The starting design was an antibody Fv set against a PASTA domain-containing protein from Mycobacteriaceae, over a helical stretch and its neighboring loops.

Target: MAPTRTVTAHPQAVIVMPELRGMYWTDAEPALRTLGWTGVLSKAPDLPNSPYRKNQIAAQIPAPGQVIAGDAVITLQFAN

Starting Fv: VH: EVQLVQSGAEVKKPGSSVKVSCKASGGSFSSNKFSWVRQAPGQGLEWMGAILPQFGYANYAQKFQGRVTITADESTSTAYMELSSLRSEDTAVYYCARRLHTSFYLDYWGQGTLVTVSS VL: NFMLTQPHSVSESPGKTVTISCTRSSGSIDSDDVQWYQQRPGSAPTTVIYENSKRPSGVPDRFSGSIDSSSNSASLTISGLKTEDEADYYCQSLEDDGLTYVFGGGTKLTVL

Co-folded model of the target and the binder:
């Protein structure tokens, strides 16, 4: 008999922030979800006169390589 | 310089499965998206699905959902497409093709793999 | 859920100009970029136009692409036709999900 009452808090697994610059959101969102991300996107104002093509991710917070909570808010700036 | 080299031609019986490989060289593997496109004899191009190897994320055309599985092995820079429950209508040349994560066009294509499904 | 309709075949003489159309059946042709691929017999496709009108490196400038919003179509124009241009040509766009590729039915170009 396994008499365990388990109340599992599901803290999101930590995620190592990937490099998203140059990606489009249509790829980036499902990629982040596949890594276990459950958070929300915060969209910064678009970046004009960027070397990136229109609608590419030009900047991200957190930076690539940082360890983040699975439910962290990710802030992205898109090129215009 | 960039090359996509696919596995050799296959002859399969109806009801079986086929797994085609696509080895990438001369460029980054993990940061690109790889599509599978097939072409039946005398017919046009038909997109089957794609994978982002860095993330292990695959998406599929509705027509093939449930019969196709697309995977990737980063250590060998190889993408795979497996099509199950083969029928004679699945006789086609199967291409892998690369998309840079920075664009939506398929900039490099493999040489194609002929899969013949016959009894 | 839309189709891209191309003429089944077109033909023209060397040195002349041909235009291959690609008409979107529903929604706007302007919703996503259109790519064009060339496939010579027995070969894999190669890209000749991307992002509606841009040419990859190595594609001659006699290949051009355009969009006509009023007819809900894209066009590939090849001027100064050469016999080496004889091939099948496919247009391609994306479904509204931004993930699913849609190819036109293809056009066989014959250079007579």
């Amino acid at each position: 008999m396994a008499p365990t009452r388990t109340v599992t808090a599901h803290p999101q697994a930590v995620i190592v922030m990937p490099e998203l610059r140059g990606m489009y959101w249509t790829d980036a969102e499902p990629a982040l979800r596949t890594l276990g991300w459950t958070g929300v996107l915060s969209k910064a104002p678009d970046l004009p006169n960027s070397p990136y093509r229109k609608n590419q991710i030009a900047a991200q917070i957190p930076a690539p390589g940082q360890v983040i909570a699975g439910d962290a808010v990710i802030t992205l700036q898109f090129a215009n | 310089e960039v090359q996509l080299v696919q596995s050799g031609a296959e002859v399969k019986k109806p009801g079986s499965s086929v797994k085609v490989s696509c080895k990438a060289s001369g460029g980054s593997f993990s940061s690109n998206k790889f599509s599978w496109v097939r072409q039946a004899p005398g017919q046009g191009l038909e997109w089957m699905g794609a994978i982002l190897p860095q993330f292990g994320y695959a998406n599929y055309a509705q027509k093939f959902q449930g019969r196709v599985t697309i995977t990737a092995d980063e250590s060998t820079s190889t993408a795979y497409m497996e099509l199950s429950s083969l029928r004679s209508e699945d006789t086609a040349v199967y291409y892998c093709a690369r998309r840079l994560h920075t664009s939506f066009y398929l900039d490099y294509w493999g040489q194609g793999t002929l899969v013949t499904v016959s009894s | 859920n839309f189709m891209l309709t191309q003429p089944h075949s077109v033909s023209e003489s060397p040195g002349k100009t041909v235009t291959i159309s690609c008409t979107r059946s529903s929604g706007s042709i302007d919703s996503d970029d259109v790519q064009w691929y060339q496939q010579r017999p027995g070969s894999a496709p190669t890209t000749v136009i991307y992002e509606n009108s841009k040419r990859p490196s190595g594609v001659p400038d006699r290949f051009s692409g355009s969009i006509d919003s009023s007819s809900n179509s894209a066009s590939l124009t090849i001027s100064g036709l050469k016999t080496e241009d004889e091939a099948d040509y496919y247009c391609q766009s994306l479904e509204d999900d931004g993930l699913t590729y849609v190819f036109g039915g293809g056009t066989k170009l014959t250079v007579l």

Numbering is sequential along each chain and follows no antibody scheme. In CDR-H2, heavy-chain F55 lay against target P18, A31 and L35, and heavy-chain Y57 against target P30 and T34. Target D27 formed salt bridges with heavy-chain K33 and R99 and touched heavy-chain L52. In CDR-H3, heavy-chain H101, T102 and F104 covered the target loop from G22 to Y24. Light-chain E51 paired with target R53, and light-chain L99 rested on target T26.

Every effect reported here rests on how a predicted interface was rated, so structures and outcomes alike were computed rather than measured.

## Mutant 1

Predicted binding under heavy-chain L52D, R99N and T102H was severely impaired. The old leucine and arginine had both met target D27, while the threonine lay against target G22 and made a backbone hydrogen bond with target Q56. The mutant could not be placed reliably, so its contacts were unknown. An aspartate beside target D27 may have been repelled, but no substitution was tested separately.

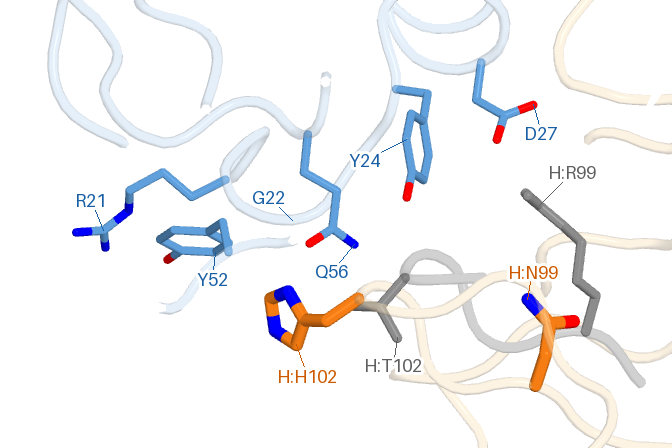
Heavy-chain T102H and R99N, with old side chains gray, new ones orange, and target R21, G22, Y24, D27, Y52 and Q56 blue. Throughout, dashed lines are the polar contacts of just the one model drawn; the discussion ignores those that don't recur across predictions.

## Mutant 2

As a result of heavy-chain F104R, predicted affinity increased, and this became the current lead. Both side chains lay against target Y24, so the contacts alone did not explain the gain. Arginine can lay its flat, charged end over an aromatic ring, and such a cation-pi interaction may have suited the tyrosine better.

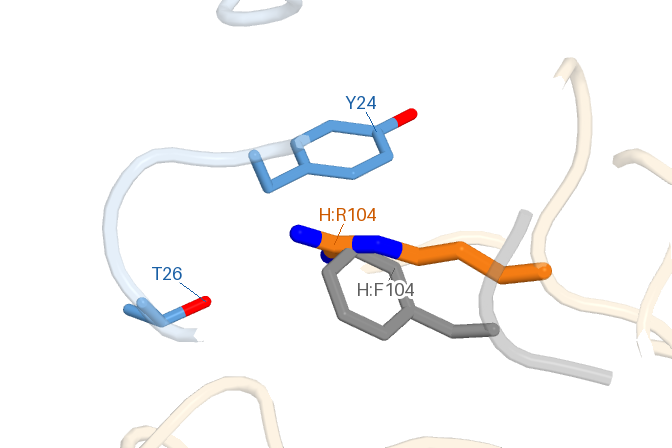
Heavy-chain F104R with target Y24 and T26.

## Mutant 3

Heavy-chain L52N with light-chain D33Y and E51Y was evaluated for binding, and the prediction was strongly unfavorable. In the current lead, both light-chain acids formed salt bridges with target R53, and the leucine touched target D27. No dependable binding mode emerged for the mutant. Removing both of the arginine's charge partners was a plausible cause, though the lost leucine may also have mattered.

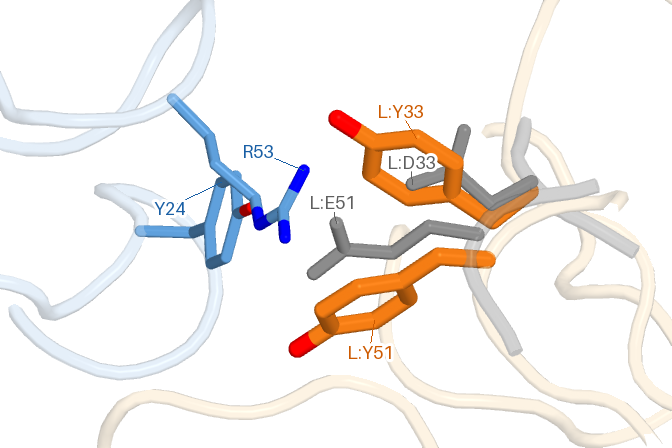
Light-chain E51Y and D33Y with target Y24 and R53.

## Mutant 4

By the model's reckoning, heavy-chain H101L gave a stronger binder than the current lead, and it was carried forward. The histidine had only grazed target G22, whereas leucine settled against target M23 and D27, probably giving the methionine a better nonpolar partner. Elsewhere, heavy-chain F55 traded target P18 and L35 for T34, and light-chain S31 and D32 gained hydrogen bonds to target N55.

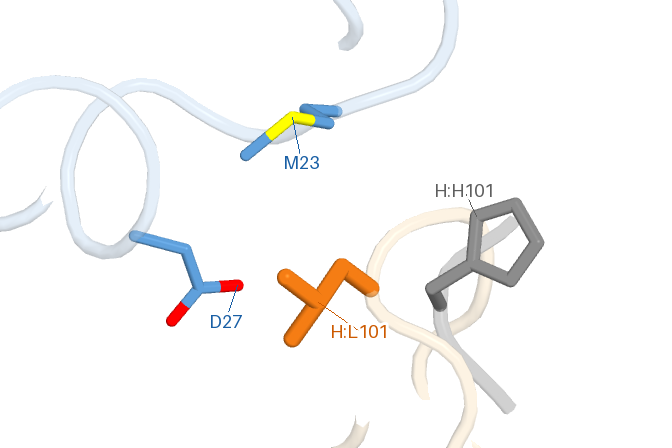
Heavy-chain H101L with target M23 and D27, the old binder laid onto the new pose.

## Mutant 5

Modelled binding under heavy-chain T102V and light-chain D33S was badly impaired. Valine kept the threonine's contact with target G22 and its backbone hydrogen bond with target Q56. Serine, however, gave up the salt bridge to target R53, and the light chain also lost hydrogen bonds to target R53 and N55. That pointed toward the missing acid without clearing the valine.

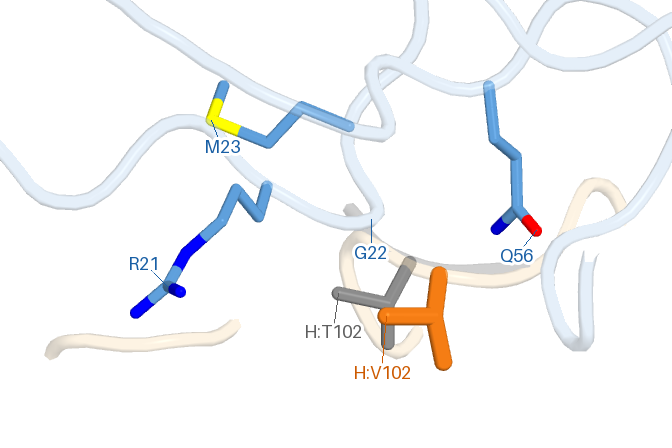
Heavy-chain T102V with target R21, G22, M23 and Q56.

## Mutant 6

With heavy-chain L101A, expected affinity decreased sharply. Where leucine had pressed against target M23 and D27, alanine only brushed target G22 and M23, and the light-chain hydrogen bonds to target N55 disappeared. A lone methyl group was apparently too short to fill this space.

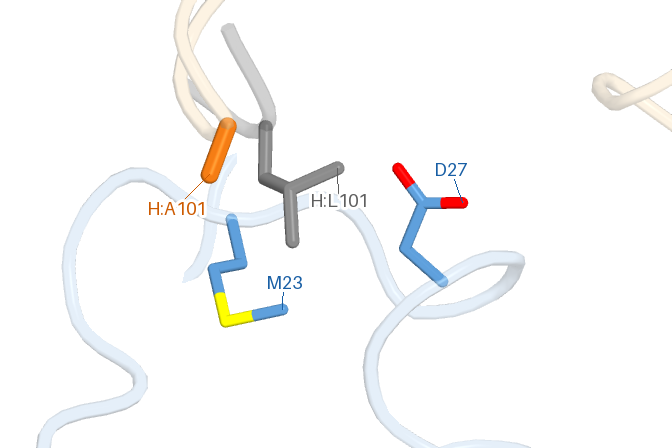
Heavy-chain L101A with target M23 and D27.

## Mutant 7

Heavy-chain L52M and Y57F were evaluated together, and the computed call on binding was favorable, so both entered the current lead. Methionine kept the leucine's contact with target D27 and exchanged target P30 for A31, while phenylalanine stayed on target P30. Heavy-chain F55 moved from target T34 back to P18 and L35, and the light-chain bonds to target N55 were lost. The flexible methionine and less polar ring may have fitted the helix better, but their shares could not be separated.

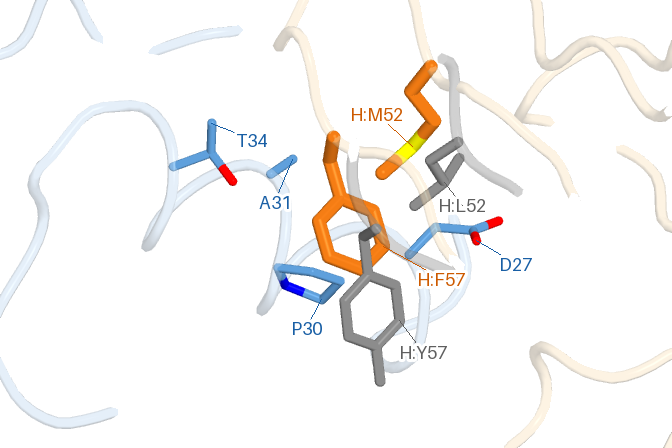
Heavy-chain L52M and Y57F with target D27, P30, A31 and T34.

## Mutant 8

The variant with heavy-chain F55M and G56Y plus light-chain G98Q was predicted to be a far weaker binder than the current lead. The Fv shifted, and methionine met target P30 and T34 instead of the phenylalanine's patch of target P18, A31 and L35. The glycines had skimmed target T34 and T26, respectively; tyrosine found no lasting partner, while glutamine reached target N55. Uncovering the hydrophobic patch probably outweighed the new contacts.

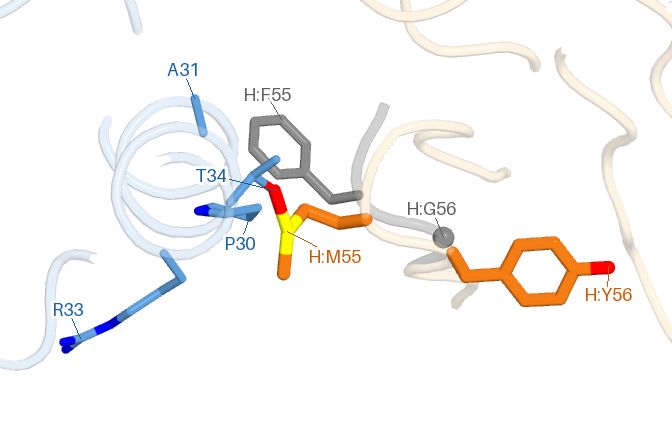
Heavy-chain F55M and G56Y with target P30, A31, R33 and T34, the old binder laid onto the new pose.

## Mutant 9

Predicted binding under heavy-chain L101D was greatly impaired. Leucine had rested on target M23, but aspartate held no stable contact. Heavy-chain M52 also left target A31, and light-chain D33 lost its salt bridge to target R53. A carboxylate was presumably a poor match for a nonpolar spot near the acidic target D27.

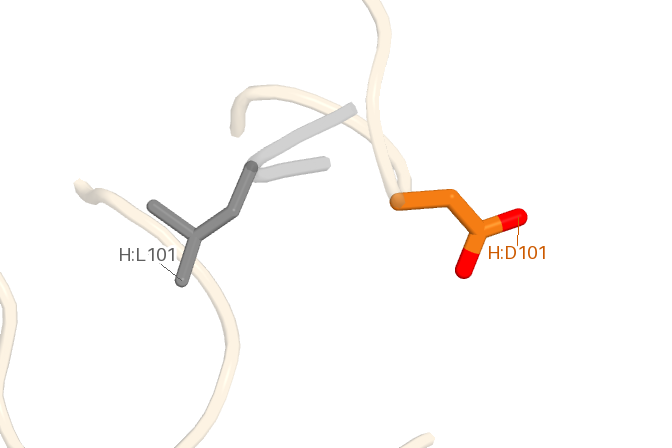
Heavy-chain L101D, the old binder laid onto the new pose, with no target residue close enough to draw.

## Mutant 10

As a result of heavy-chain F55K and F57L with light-chain E51D, computed affinity decreased. Lysine left target P18, A31 and L35 for P30, which the new leucine also touched, as its predecessor had. The shorter light-chain acid stayed against target R53, with a backbone hydrogen bond in place of the salt bridge. Either the exposed patch or the broken charge pair could have accounted for the loss.

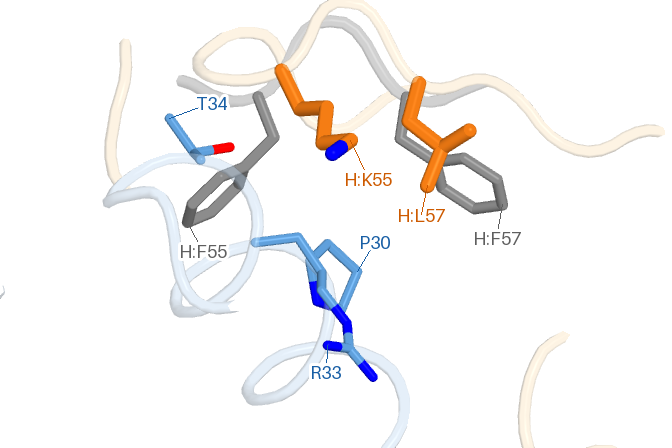
Heavy-chain F55K and F57L with target P30, R33 and T34, the old binder laid onto the new pose.

## Mutant 11

For heavy-chain F55L and T102E with light-chain D33Y, the predicted effect on binding was strongly unfavorable. In a shifted pose, leucine met target P30, A31 and T34 but missed P18 and L35. Glutamate left target G22 and had backbone hydrogen bonds with target R53 and Q56. Tyrosine touched target R53 and K54 without the old salt bridge, and heavy-chain L101 came off target M23. New light-chain hydrogen bonds to target K54 and N55 evidently did not compensate.

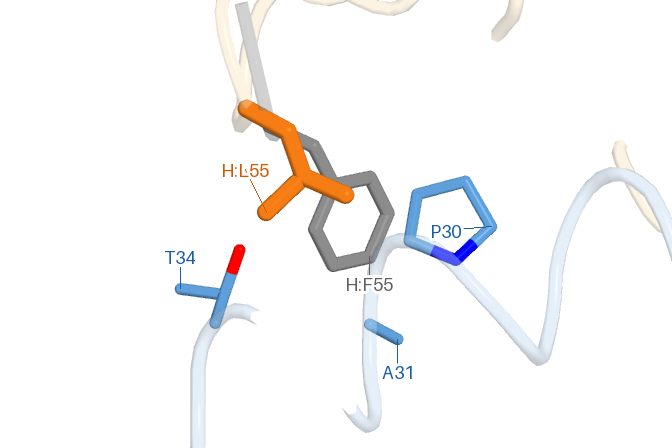
Heavy-chain F55L with target P30, A31 and T34, the old binder laid onto the new pose.

## Mutant 12

By the model's reckoning, heavy-chain Q54W made a weaker binder than the current lead. Glutamine had been at the very edge of contact with target P18, and tryptophan made no consistent contact. The added bulk bought nothing, though so small a change in contacts did not explain the decline.

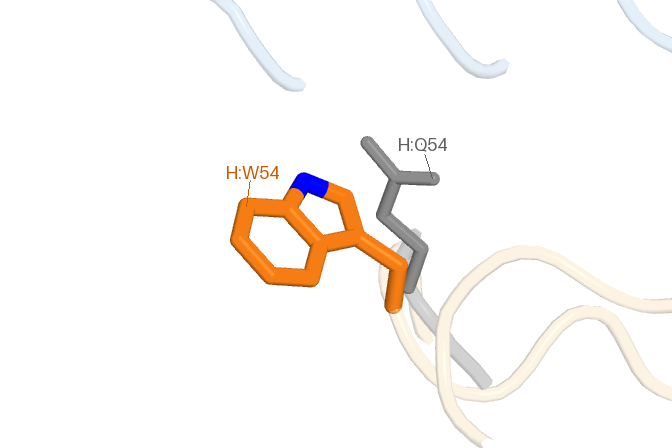
Heavy-chain Q54W, the old binder laid onto the new pose, with no target residue near enough to show.

## Mutant 13

Modelled binding under heavy-chain S30N, R99G and L100R was improved, and all three joined the current lead. None of the new residues held a contact with the target, and glycine removed a salt bridge to target D27. The only gain was heavy-chain F57 reaching target T34. An indirect effect on CDR-H3 shape or charge was possible, but the cause remained unclear.

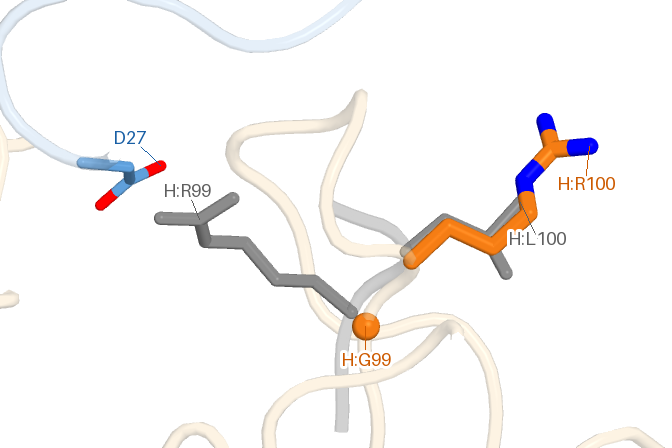
Heavy-chain R99G and L100R with target D27.

## Mutant 14

With the reversion heavy-chain R104F, predicted affinity decreased steeply. Phenylalanine still lay against target Y24 but could not supply the hydrogen bond that arginine by now made to target T26, and heavy-chain M52 slipped off target A31. Together with mutant 2, this suggested that the site rewarded a charged hydrogen bond donor over a plain ring.

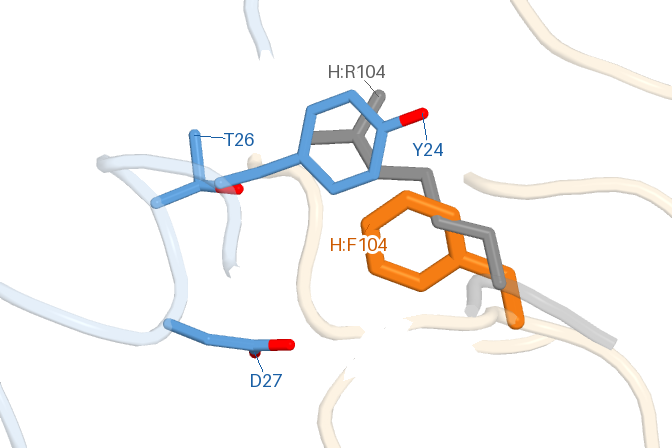
Heavy-chain R104F with target Y24, T26 and D27.

## Mutant 15

Heavy-chain F57T and L101I were evaluated for binding, and the computed call was unfavorable. Threonine still touched target P30 and replaced the ring's packing against target T34 with a hydrogen bond. Isoleucine kept the leucine's contact with target M23, while heavy-chain M52 lost target A31. Either the smaller threonine or the differently branched isoleucine may have loosened the fit.

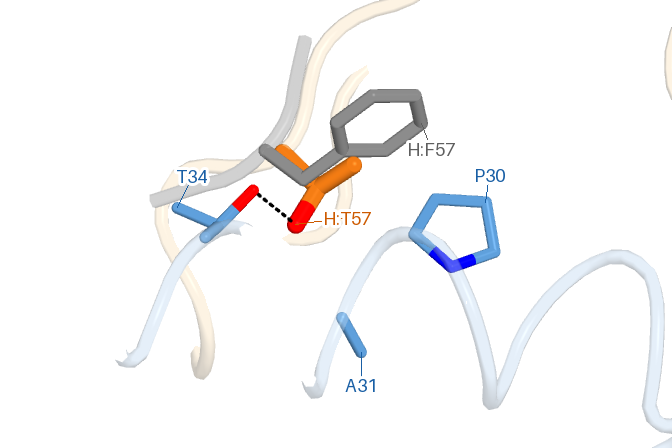
Heavy-chain F57T with target P30, A31 and T34.

## The final design

The best design overall was mutant 13, carrying heavy-chain S30N, L52M, Y57F, R99G, L100R, H101L and F104R with an unchanged light chain. It was predicted to bind far better than the start, with a confidently modelled interface.

Final Fv: VH: EVQLVQSGAEVKKPGSSVKVSCKASGGSFNSNKFSWVRQAPGQGLEWMGAIMPQFGFANYAQKFQGRVTITADESTSTAYMELSSLRSEDTAVYYCARGRLTSRYLDYWGQGTLVTVSS VL: NFMLTQPHSVSESPGKTVTISCTRSSGSIDSDDVQWYQQRPGSAPTTVIYENSKRPSGVPDRFSGSIDSSSNSASLTISGLKTEDEADYYCQSLEDDGLTYVFGGGTKLTVL

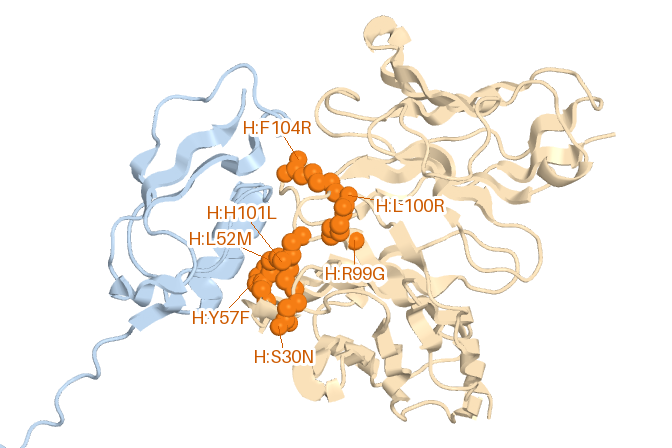
The whole final complex, with the target pale blue, the binder pale orange, and side chains that differ from the start as orange spheres.

The predictions favored nonpolar cover for the target helix and its surroundings: heavy-chain F55 over target P18, M23, A31 and L35, heavy-chain F57 on target P30 and T34, and heavy-chain M52 against target D27 and A31. The clearest evidence, from single substitutions, supported leucine at heavy-chain 101 for target M23 and arginine at heavy-chain 104 for target Y24 and T26.

The favored design also kept heavy-chain K33, which was never varied, paired with target D27, the small heavy-chain T102 at target G22 and Q56, and the light-chain acids D33 and E51 around target R53, despite the like charge of light-chain K54 nearby.

The predictions argued against a tiny or acidic residue at heavy-chain 101, phenylalanine at heavy-chain 104 and tryptophan at heavy-chain 54. Less directly, since these changes came only in combinations, they disfavored short polar residues at heavy-chain 52, replacing heavy-chain T102, giving up the rings at heavy-chain 55 and 57, and disturbing either salt bridge to target R53.